Mutating a nanobody against a beta-lactamase hydrolase-like protein

The target is the beta-lactamase hydrolase-like protein phosphatase-like domain-containing protein from Pseudomonadota, possibly a single domain of it.

Target sequence: MEIRRVDAHFAVAPQLQAGDMTRLADEGFTTIICNRPDGEEPGQPPVADIAEAATAAGLAFYFIPVSGGEFPDNAVSAFREVRQKASGPVLAFCRTGTRSITLETLANPDDRSVEDRLSRAAGAGYDLQGLAESLAG

Starting nanobody binder, numbered sequentially rather than by an antibody scheme: EVQLVESGGGLVQPGGSLRLSCAASGFIFSLFGMSWVRQAPGKGLEWVATIGTVLDDTDYVDSVKGRFTISRDNAKKSLYLQMNSLRAEDTAVYYCARGFEDGTEFDYRGQGTLVTVSS

Structure prediction before any mutation:
């Protein structure tokens, strides 16, 4: 399990396992967001199993799936709402963390400049420069 | 529409170098893993190298490790393959392919660029 921290309140990760949830709660996370649809590869844990484990560990759990390089407005808005209402640090995951950091960057829950958001993504290991023009609009 | 256009192939002597390029359009390049695959005359497709969407996430087939370097420029929507110390067995049509964030399970590939390594 490789957690890529963006700041004190938000991190992203690649695919999580149900067995990770207790450790994540012990590390101080309060909220888990899954951005990966079920069935993308063989052996992928069902989201229902992860959600059950998260709930058992005392974590809030949200399922906001995106795929195909598409980020619908309702997914971006839902992600922003979860981030802004969370009682503590949020961990979002997908296959590699890339969809999760992209949703964070689009949702912009902390109302940061385009440059700041891209720099924060890069610090976590994700080069989102290809989004700069669409973020500026 | 997704388009992948390879360039930079040509005739080179053994021990020489070439740099292949792939121009991508029709999708948000930074969200997809990319690979180079090749097809030698009379053979099937062979995976060569993959670069993911996470920084420094690269992998190579053993026969090219240390000789080939895959890279990407997300701002320019371009994928590259630097090929050094070329051998006759590297002769092939090289294709740029799009896959998941980690570069697996291709859904699109280009038309290819021919690399010929010959005295």

Every structure and every effect on binding here is a computed prediction, not a measurement.

1. Is the predicted effect of F32Y, in the binder's CDR1 loop, on affinity positive, negative, or null? Result: Null. Phe32 rests against target Gly69, whereas tyrosine only grazes Gly68 and Gly69 in that loop. The added hydroxyl finds no partner, and the starting design remains the running best.

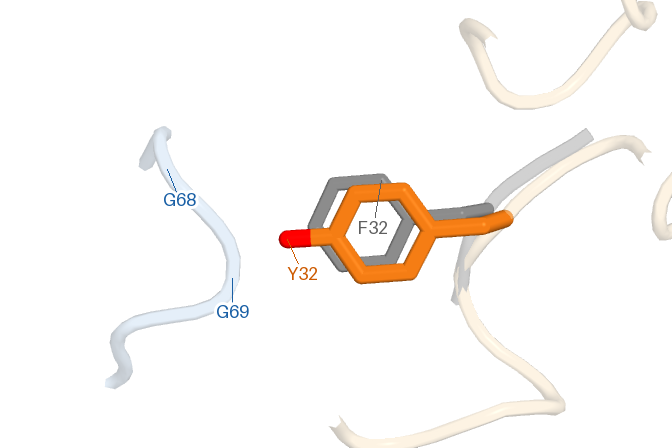
F32Y beside target Gly68 and Gly69, with the old side chain gray, the new one orange and target residues blue. Only one of the repeated predictions is pictured each time, with dashes for its possible hydrogen bonds; the text counts only contacts that most of the models share.

2. Does D102G, in CDR3, strengthen predicted binding? Result: No, it gets weaker. Asp102 lies against target Arg95 and forms a salt bridge with it. Glycine has no side chain to do either, which may explain why this candidate cannot be placed confidently on the target.

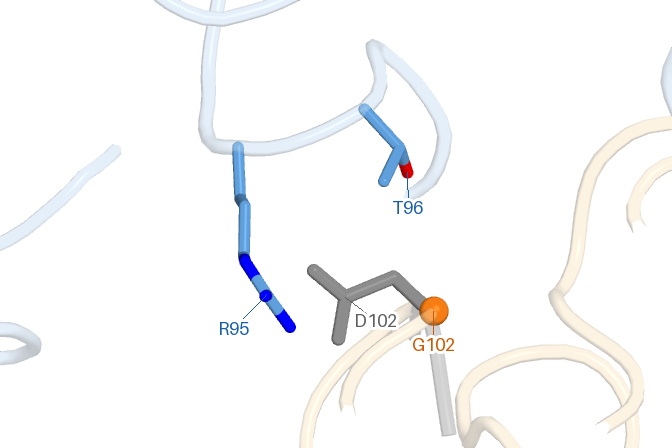
D102G with target Arg95 and Thr96.

3. Is the binder predicted to bind better with S30L, in CDR1? Result: No, about the same. Ser30 hardly reaches the target, while leucine packs against its Leu128, Gly130 and Leu131. Binder Leu31 and Thr53 also gain contacts, but binder Ile28 loses target Leu131, so the changes may cancel. Serine stays.

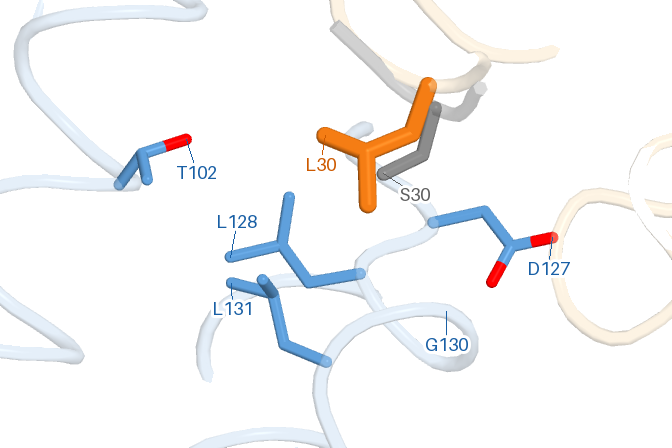
S30L with target Leu128, Gly130 and Leu131.

4. Does D102Q reduce predicted binding? Result: Yes, it reduces it. Glutamine can form hydrogen bonds but cannot replace the salt bridge to target Arg95, and no reliable pose emerges. With glycine also worse, the negative charge seems to be what matters here.

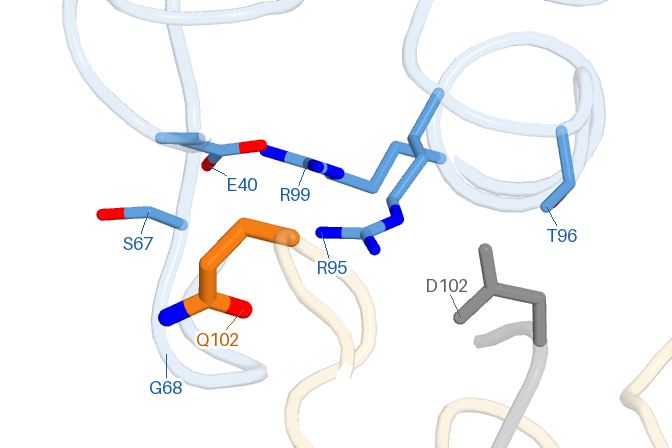
D102Q laid onto the earlier design's pose, with target Arg95, Thr96 and Arg99.

5. Would the L55R candidate, altered in CDR2, be expected to bind better or worse than the running best? Result: Better, and it is carried forward. Arginine keeps leucine's packing and backbone hydrogen bond with target Gly125, and adds a hydrogen bond to the backbone of Ala122 in a target helix. That bond plausibly outweighs having the target's like-charged Arg4 nearby.

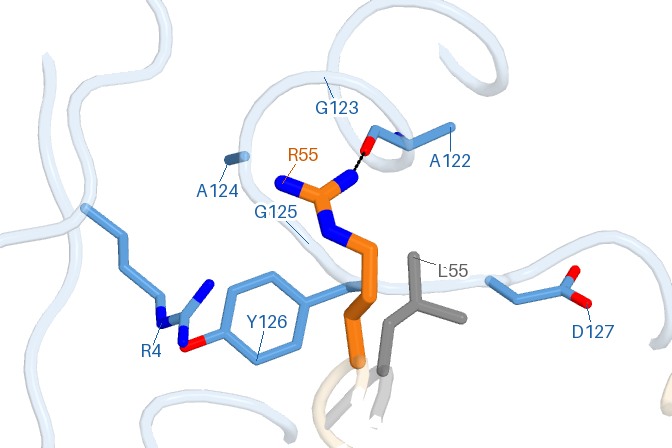
L55R with target Arg4, Ala122 and Gly125.

6. Is F100W, in CDR3, bad news for predicted binding? Result: No, neither good nor bad. Phe100 leans on target Arg95, while the larger tryptophan lies against target Ser67 and Gly68. Binder Thr53 and Glu101 gain hydrogen bonds to target Thr96, but binder Thr104 loses its bond to Arg95, and binder Asp102 nears the target's like-charged Glu41. The trade appears even and is not kept.

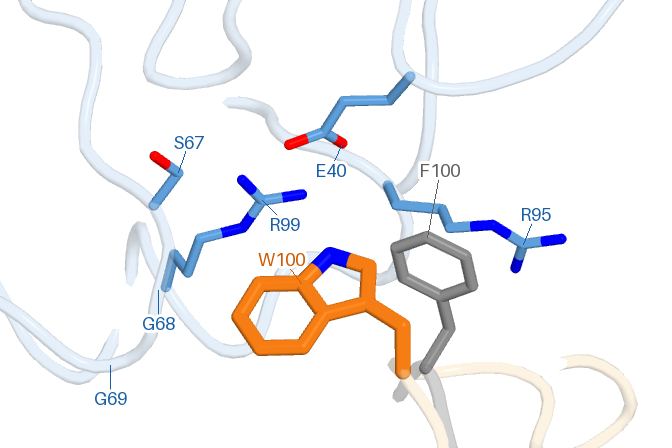
F100W with target Ser67, Gly68 and Arg95.

7. Is the computed effect of V54D, in CDR2, on affinity positive, negative, or null? Result: Strongly negative. Val54 packs against target Tyr126, whereas the aspartate candidate has no dependable pose. A charged group probably gives up too much hydration when pressed against this aromatic ring.

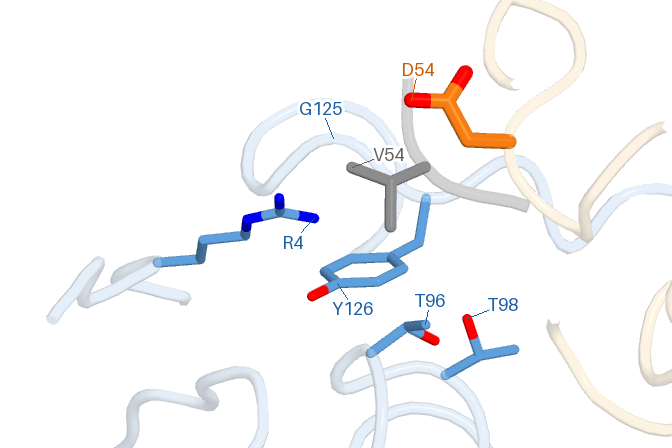
V54D with target Thr98, Gly125 and Tyr126.

8. Does F32Y/R55L/E101D, spanning all three CDRs, strengthen predicted binding? Result: No, it gets far weaker, and the pose is uncertain. R55L undoes the earlier gain, and E101D shortens a side chain that forms a salt bridge with target Arg99 and touches target Arg95 and Thr96. F32Y was neutral in the starting design, but the blame here cannot be apportioned.

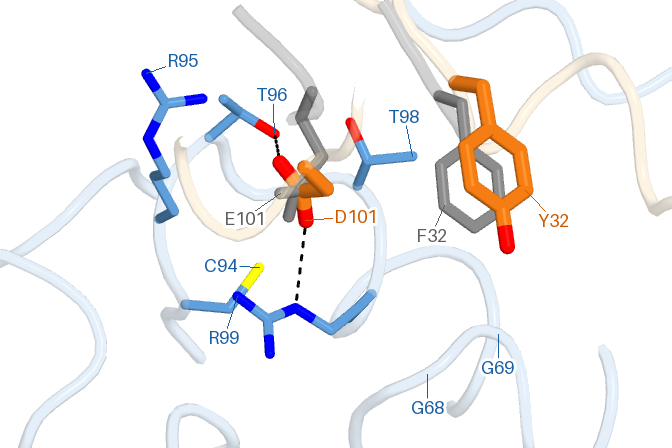
E101D and F32Y with target Gly68, Gly69, Arg95 and Arg99.

9. Is the binder predicted to bind better with T53H, in CDR2? Result: No, far worse. Thr53 sits against Thr98 in a target helix and hydrogen-bonds to it. Histidine leaves the binder's placement in doubt, perhaps because its ring is too bulky for this spot.

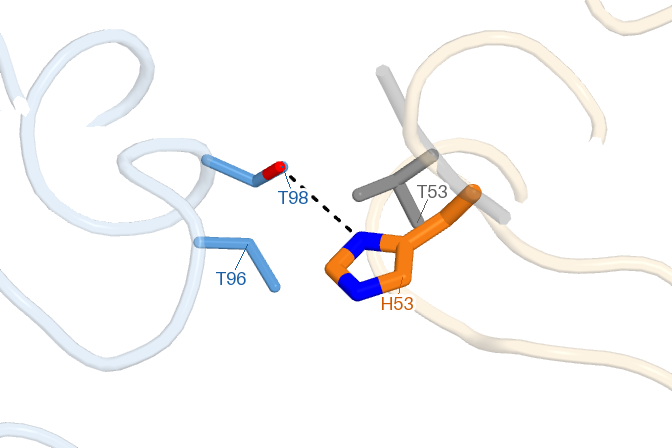
T53H with target Thr96 and Thr98.

10. Does S30D/F100Y/E101D reduce predicted binding? Result: No, it increases it, and all three mutations join the running best. Unlike serine, Asp30 packs against target Leu128 and Gly130 and hydrogen-bonds to the backbone of target Gly130 and Leu131. Tyr100 has no stable contact, and Asp101 keeps the salt bridge to target Arg99 but loses glutamate's packing. Binder Thr104 also lets go of target Arg95. The new contacts are at position 30, though this candidate does not isolate their effect.

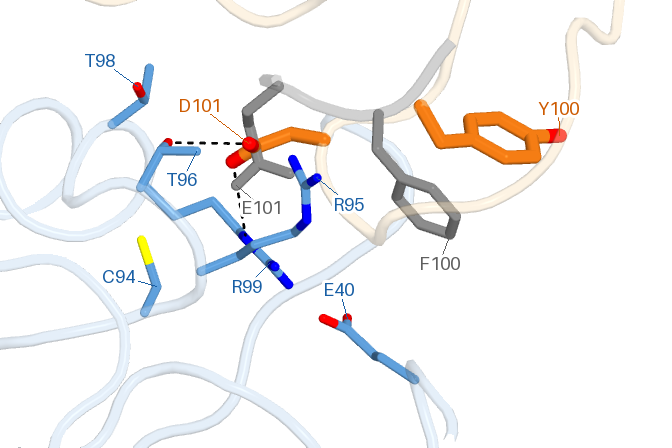
E101D and F100Y with target Arg95, Thr96 and Arg99.

11. Would the D101S candidate be expected to bind better or worse than the running best? Result: Worse. Short, neutral serine makes no lasting contact with the target, so losing aspartate's salt bridge to target Arg99 is the likely cost.

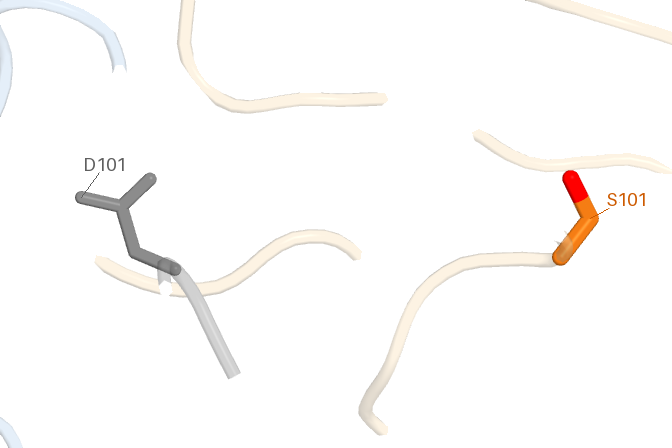
D101S with the old binder laid onto the new pose and no target residue close enough to draw.

12. Is D30T bad news for predicted binding? Result: Yes, very bad news. Threonine still touches target Leu128 and Gly130 but loses the hydrogen bonds to the backbone of Gly130 and Leu131. Exposed amides at the start of a helix suit a carboxylate. Since leucine's packing brought no gain either, those bonds appear to be what makes Asp30 valuable.

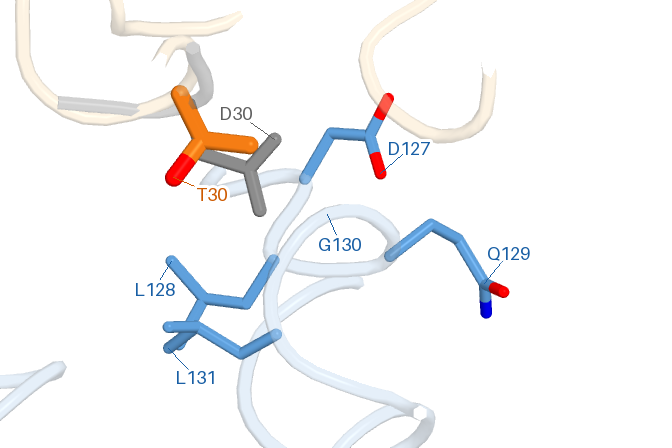
D30T with target Leu128, Gly130 and Leu131.

13. Is the predicted effect of F32Y on the current running best's affinity positive, negative, or null? Result: Positive, and it is kept. Tyrosine again trades phenylalanine's packing for a light brush with target Gly68 and Gly69. Now, however, binder Tyr100 settles against target Ser67 and Gly68 and hydrogen-bonds to the Gly69 backbone. The benefit may be indirect, relying on a tyrosine the starting design lacked.

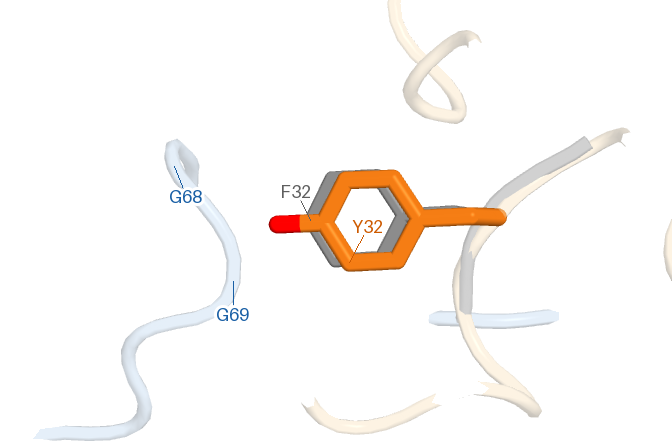
F32Y with target Gly68 and Gly69.

14. Does D56N, in CDR2, strengthen predicted binding? Result: No, it gets far weaker. Neither residue holds a target contact, so there is no local explanation. Elsewhere, binder Tyr100 loses its packing and binder Asp101 approaches the target's like-charged Glu40, although binder Asp102 gains hydrogen bonds and binder Arg55 moves clear of target Arg4.

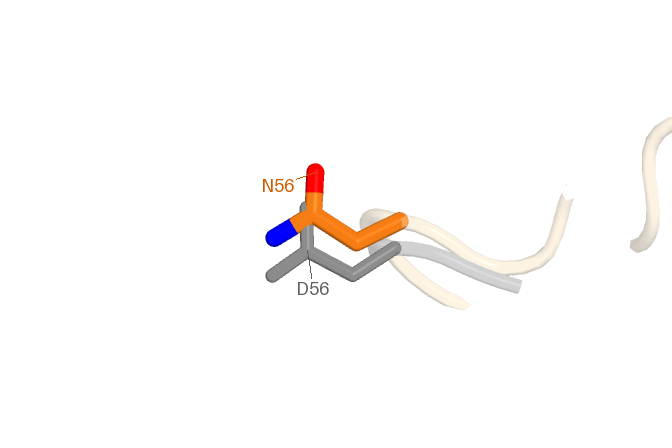
D56N, with no target residue close enough to draw.

15. Is the binder predicted to bind better with L31V, in CDR1? Result: Yes, better, making this the running best. Valine retains leucine's contacts with target Phe71 and Thr102 and exchanges Gly69 for Thr98. Binder Ile28 now reaches Phe71, while binder Tyr32 packs against target Gly69 and hydrogen-bonds to the Gly68 backbone. The smaller side chain probably lets its neighbours sit closer.

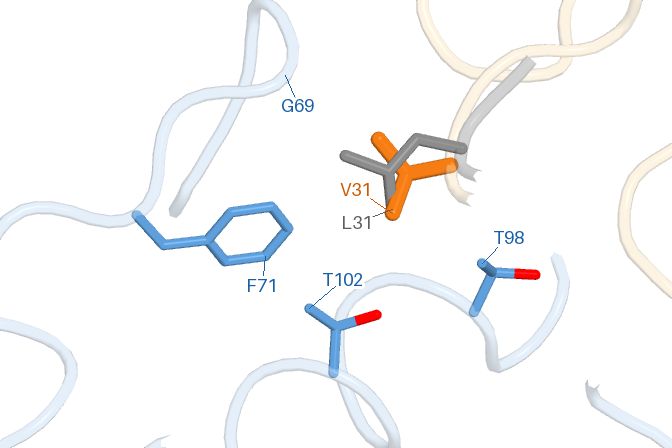
L31V with target Gly69, Phe71, Thr98 and Thr102.

16. Does T53N reduce predicted binding? Result: Yes, sharply. Asparagine gives up threonine's packing and hydrogen bond with target Thr98 and bonds to the backbone of target Asp127 instead. Together with the histidine result, this suggests that threonine's particular fit matters more than polarity alone.

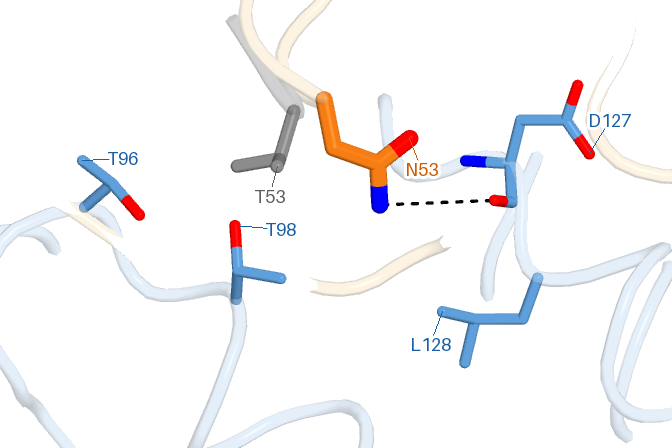
T53N with target Thr98 and Asp127.

17. Would the Y32I candidate be expected to bind better or worse than the running best? Result: Worse. Tyr32 by now hydrogen-bonds to the backbone of target Gly68 and Gly69, whereas isoleucine has no hydroxyl and only skims Gly69. Binder Asp101 picks up contacts with target Ser67 and Gly68, apparently without making up the loss.

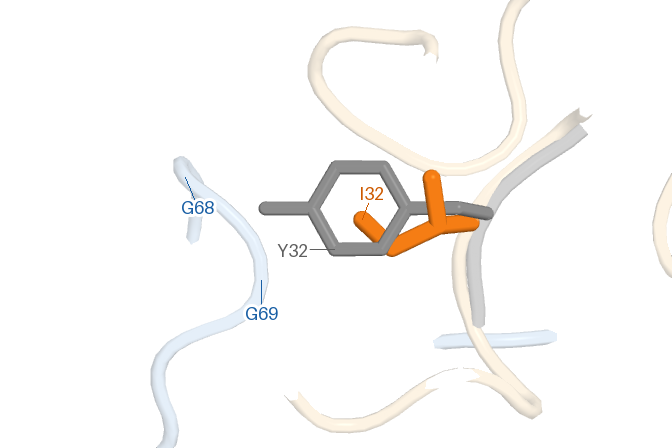
Y32I with target Gly68 and Gly69.

18. Is V31I/D101N/G103V, in CDR1 and CDR3, bad news for predicted binding? Result: Yes, very bad news. Ile31 swaps target Thr102 for Gly69, and binder Tyr32 loses its bond to target Gly68, possibly through crowding. Asp101, by now near target Glu40 and without its salt bridge, and Gly103, which grazed target Arg95, give way to residues with no stable contact. No single mutation can be blamed.

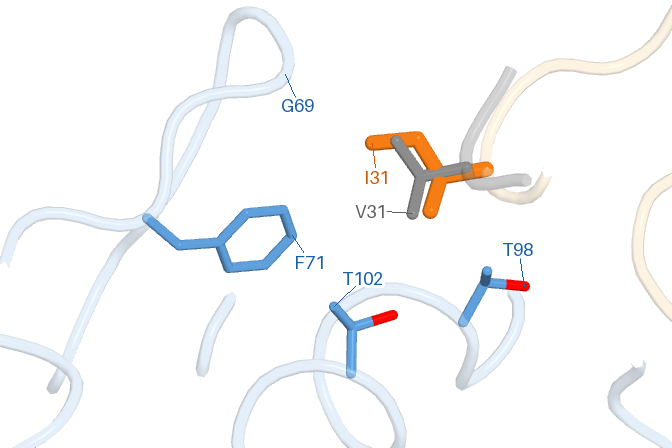
V31I with target Gly69, Phe71, Thr98 and Thr102.

The best design overall is candidate 15, which carries S30D/L31V/F32Y/L55R/F100Y/E101D. Its interface is modelled with confidence, and it is predicted to bind far better than the starting design.

Final sequence: EVQLVESGGGLVQPGGSLRLSCAASGFIFDVYGMSWVRQAPGKGLEWVATIGTVRDDTDYVDSVKGRFTISRDNAKKSLYLQMNSLRAEDTAVYYCARGYDDGTEFDYRGQGTLVTVSS

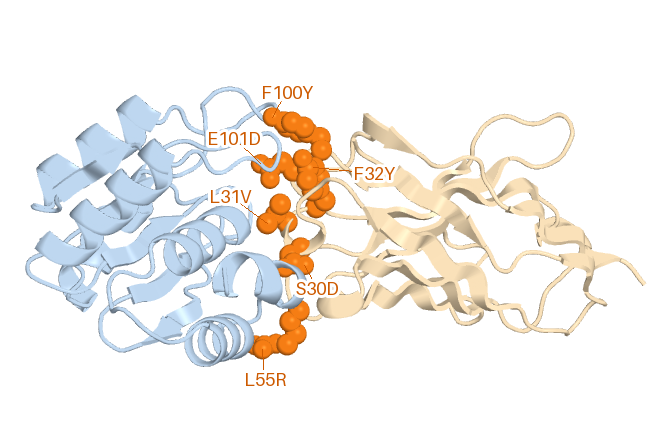
The final complex, with the target pale blue, the binder pale orange and side chains that differ from the start as orange spheres.

The predictions favor an interface carried mainly by CDR1 and CDR2. In CDR1, that means aspartate at 30 for the backbone of target Gly130 and Leu131, compact hydrophobic valine at 31 joining Ile28 against target Phe71, and tyrosine at 32 for the target's Gly68–Gly69 loop, a choice that helps only after other changes. In CDR2, it means threonine at 53 against target Thr98, nonpolar valine at 54 against target Tyr126, and arginine at 55 along target Gly125. The binder's framework adds Asn74 against target Asp127 and Lys77 against target Gly130.

The predictions also favor keeping acidic residues at binder positions 56, 101 and 102, although the final contacts do not show why. They disfavor larger polar residues at 53, a negative charge at 54, and replacements at 30 or 32 that give up hydrogen bonds to the target's backbone.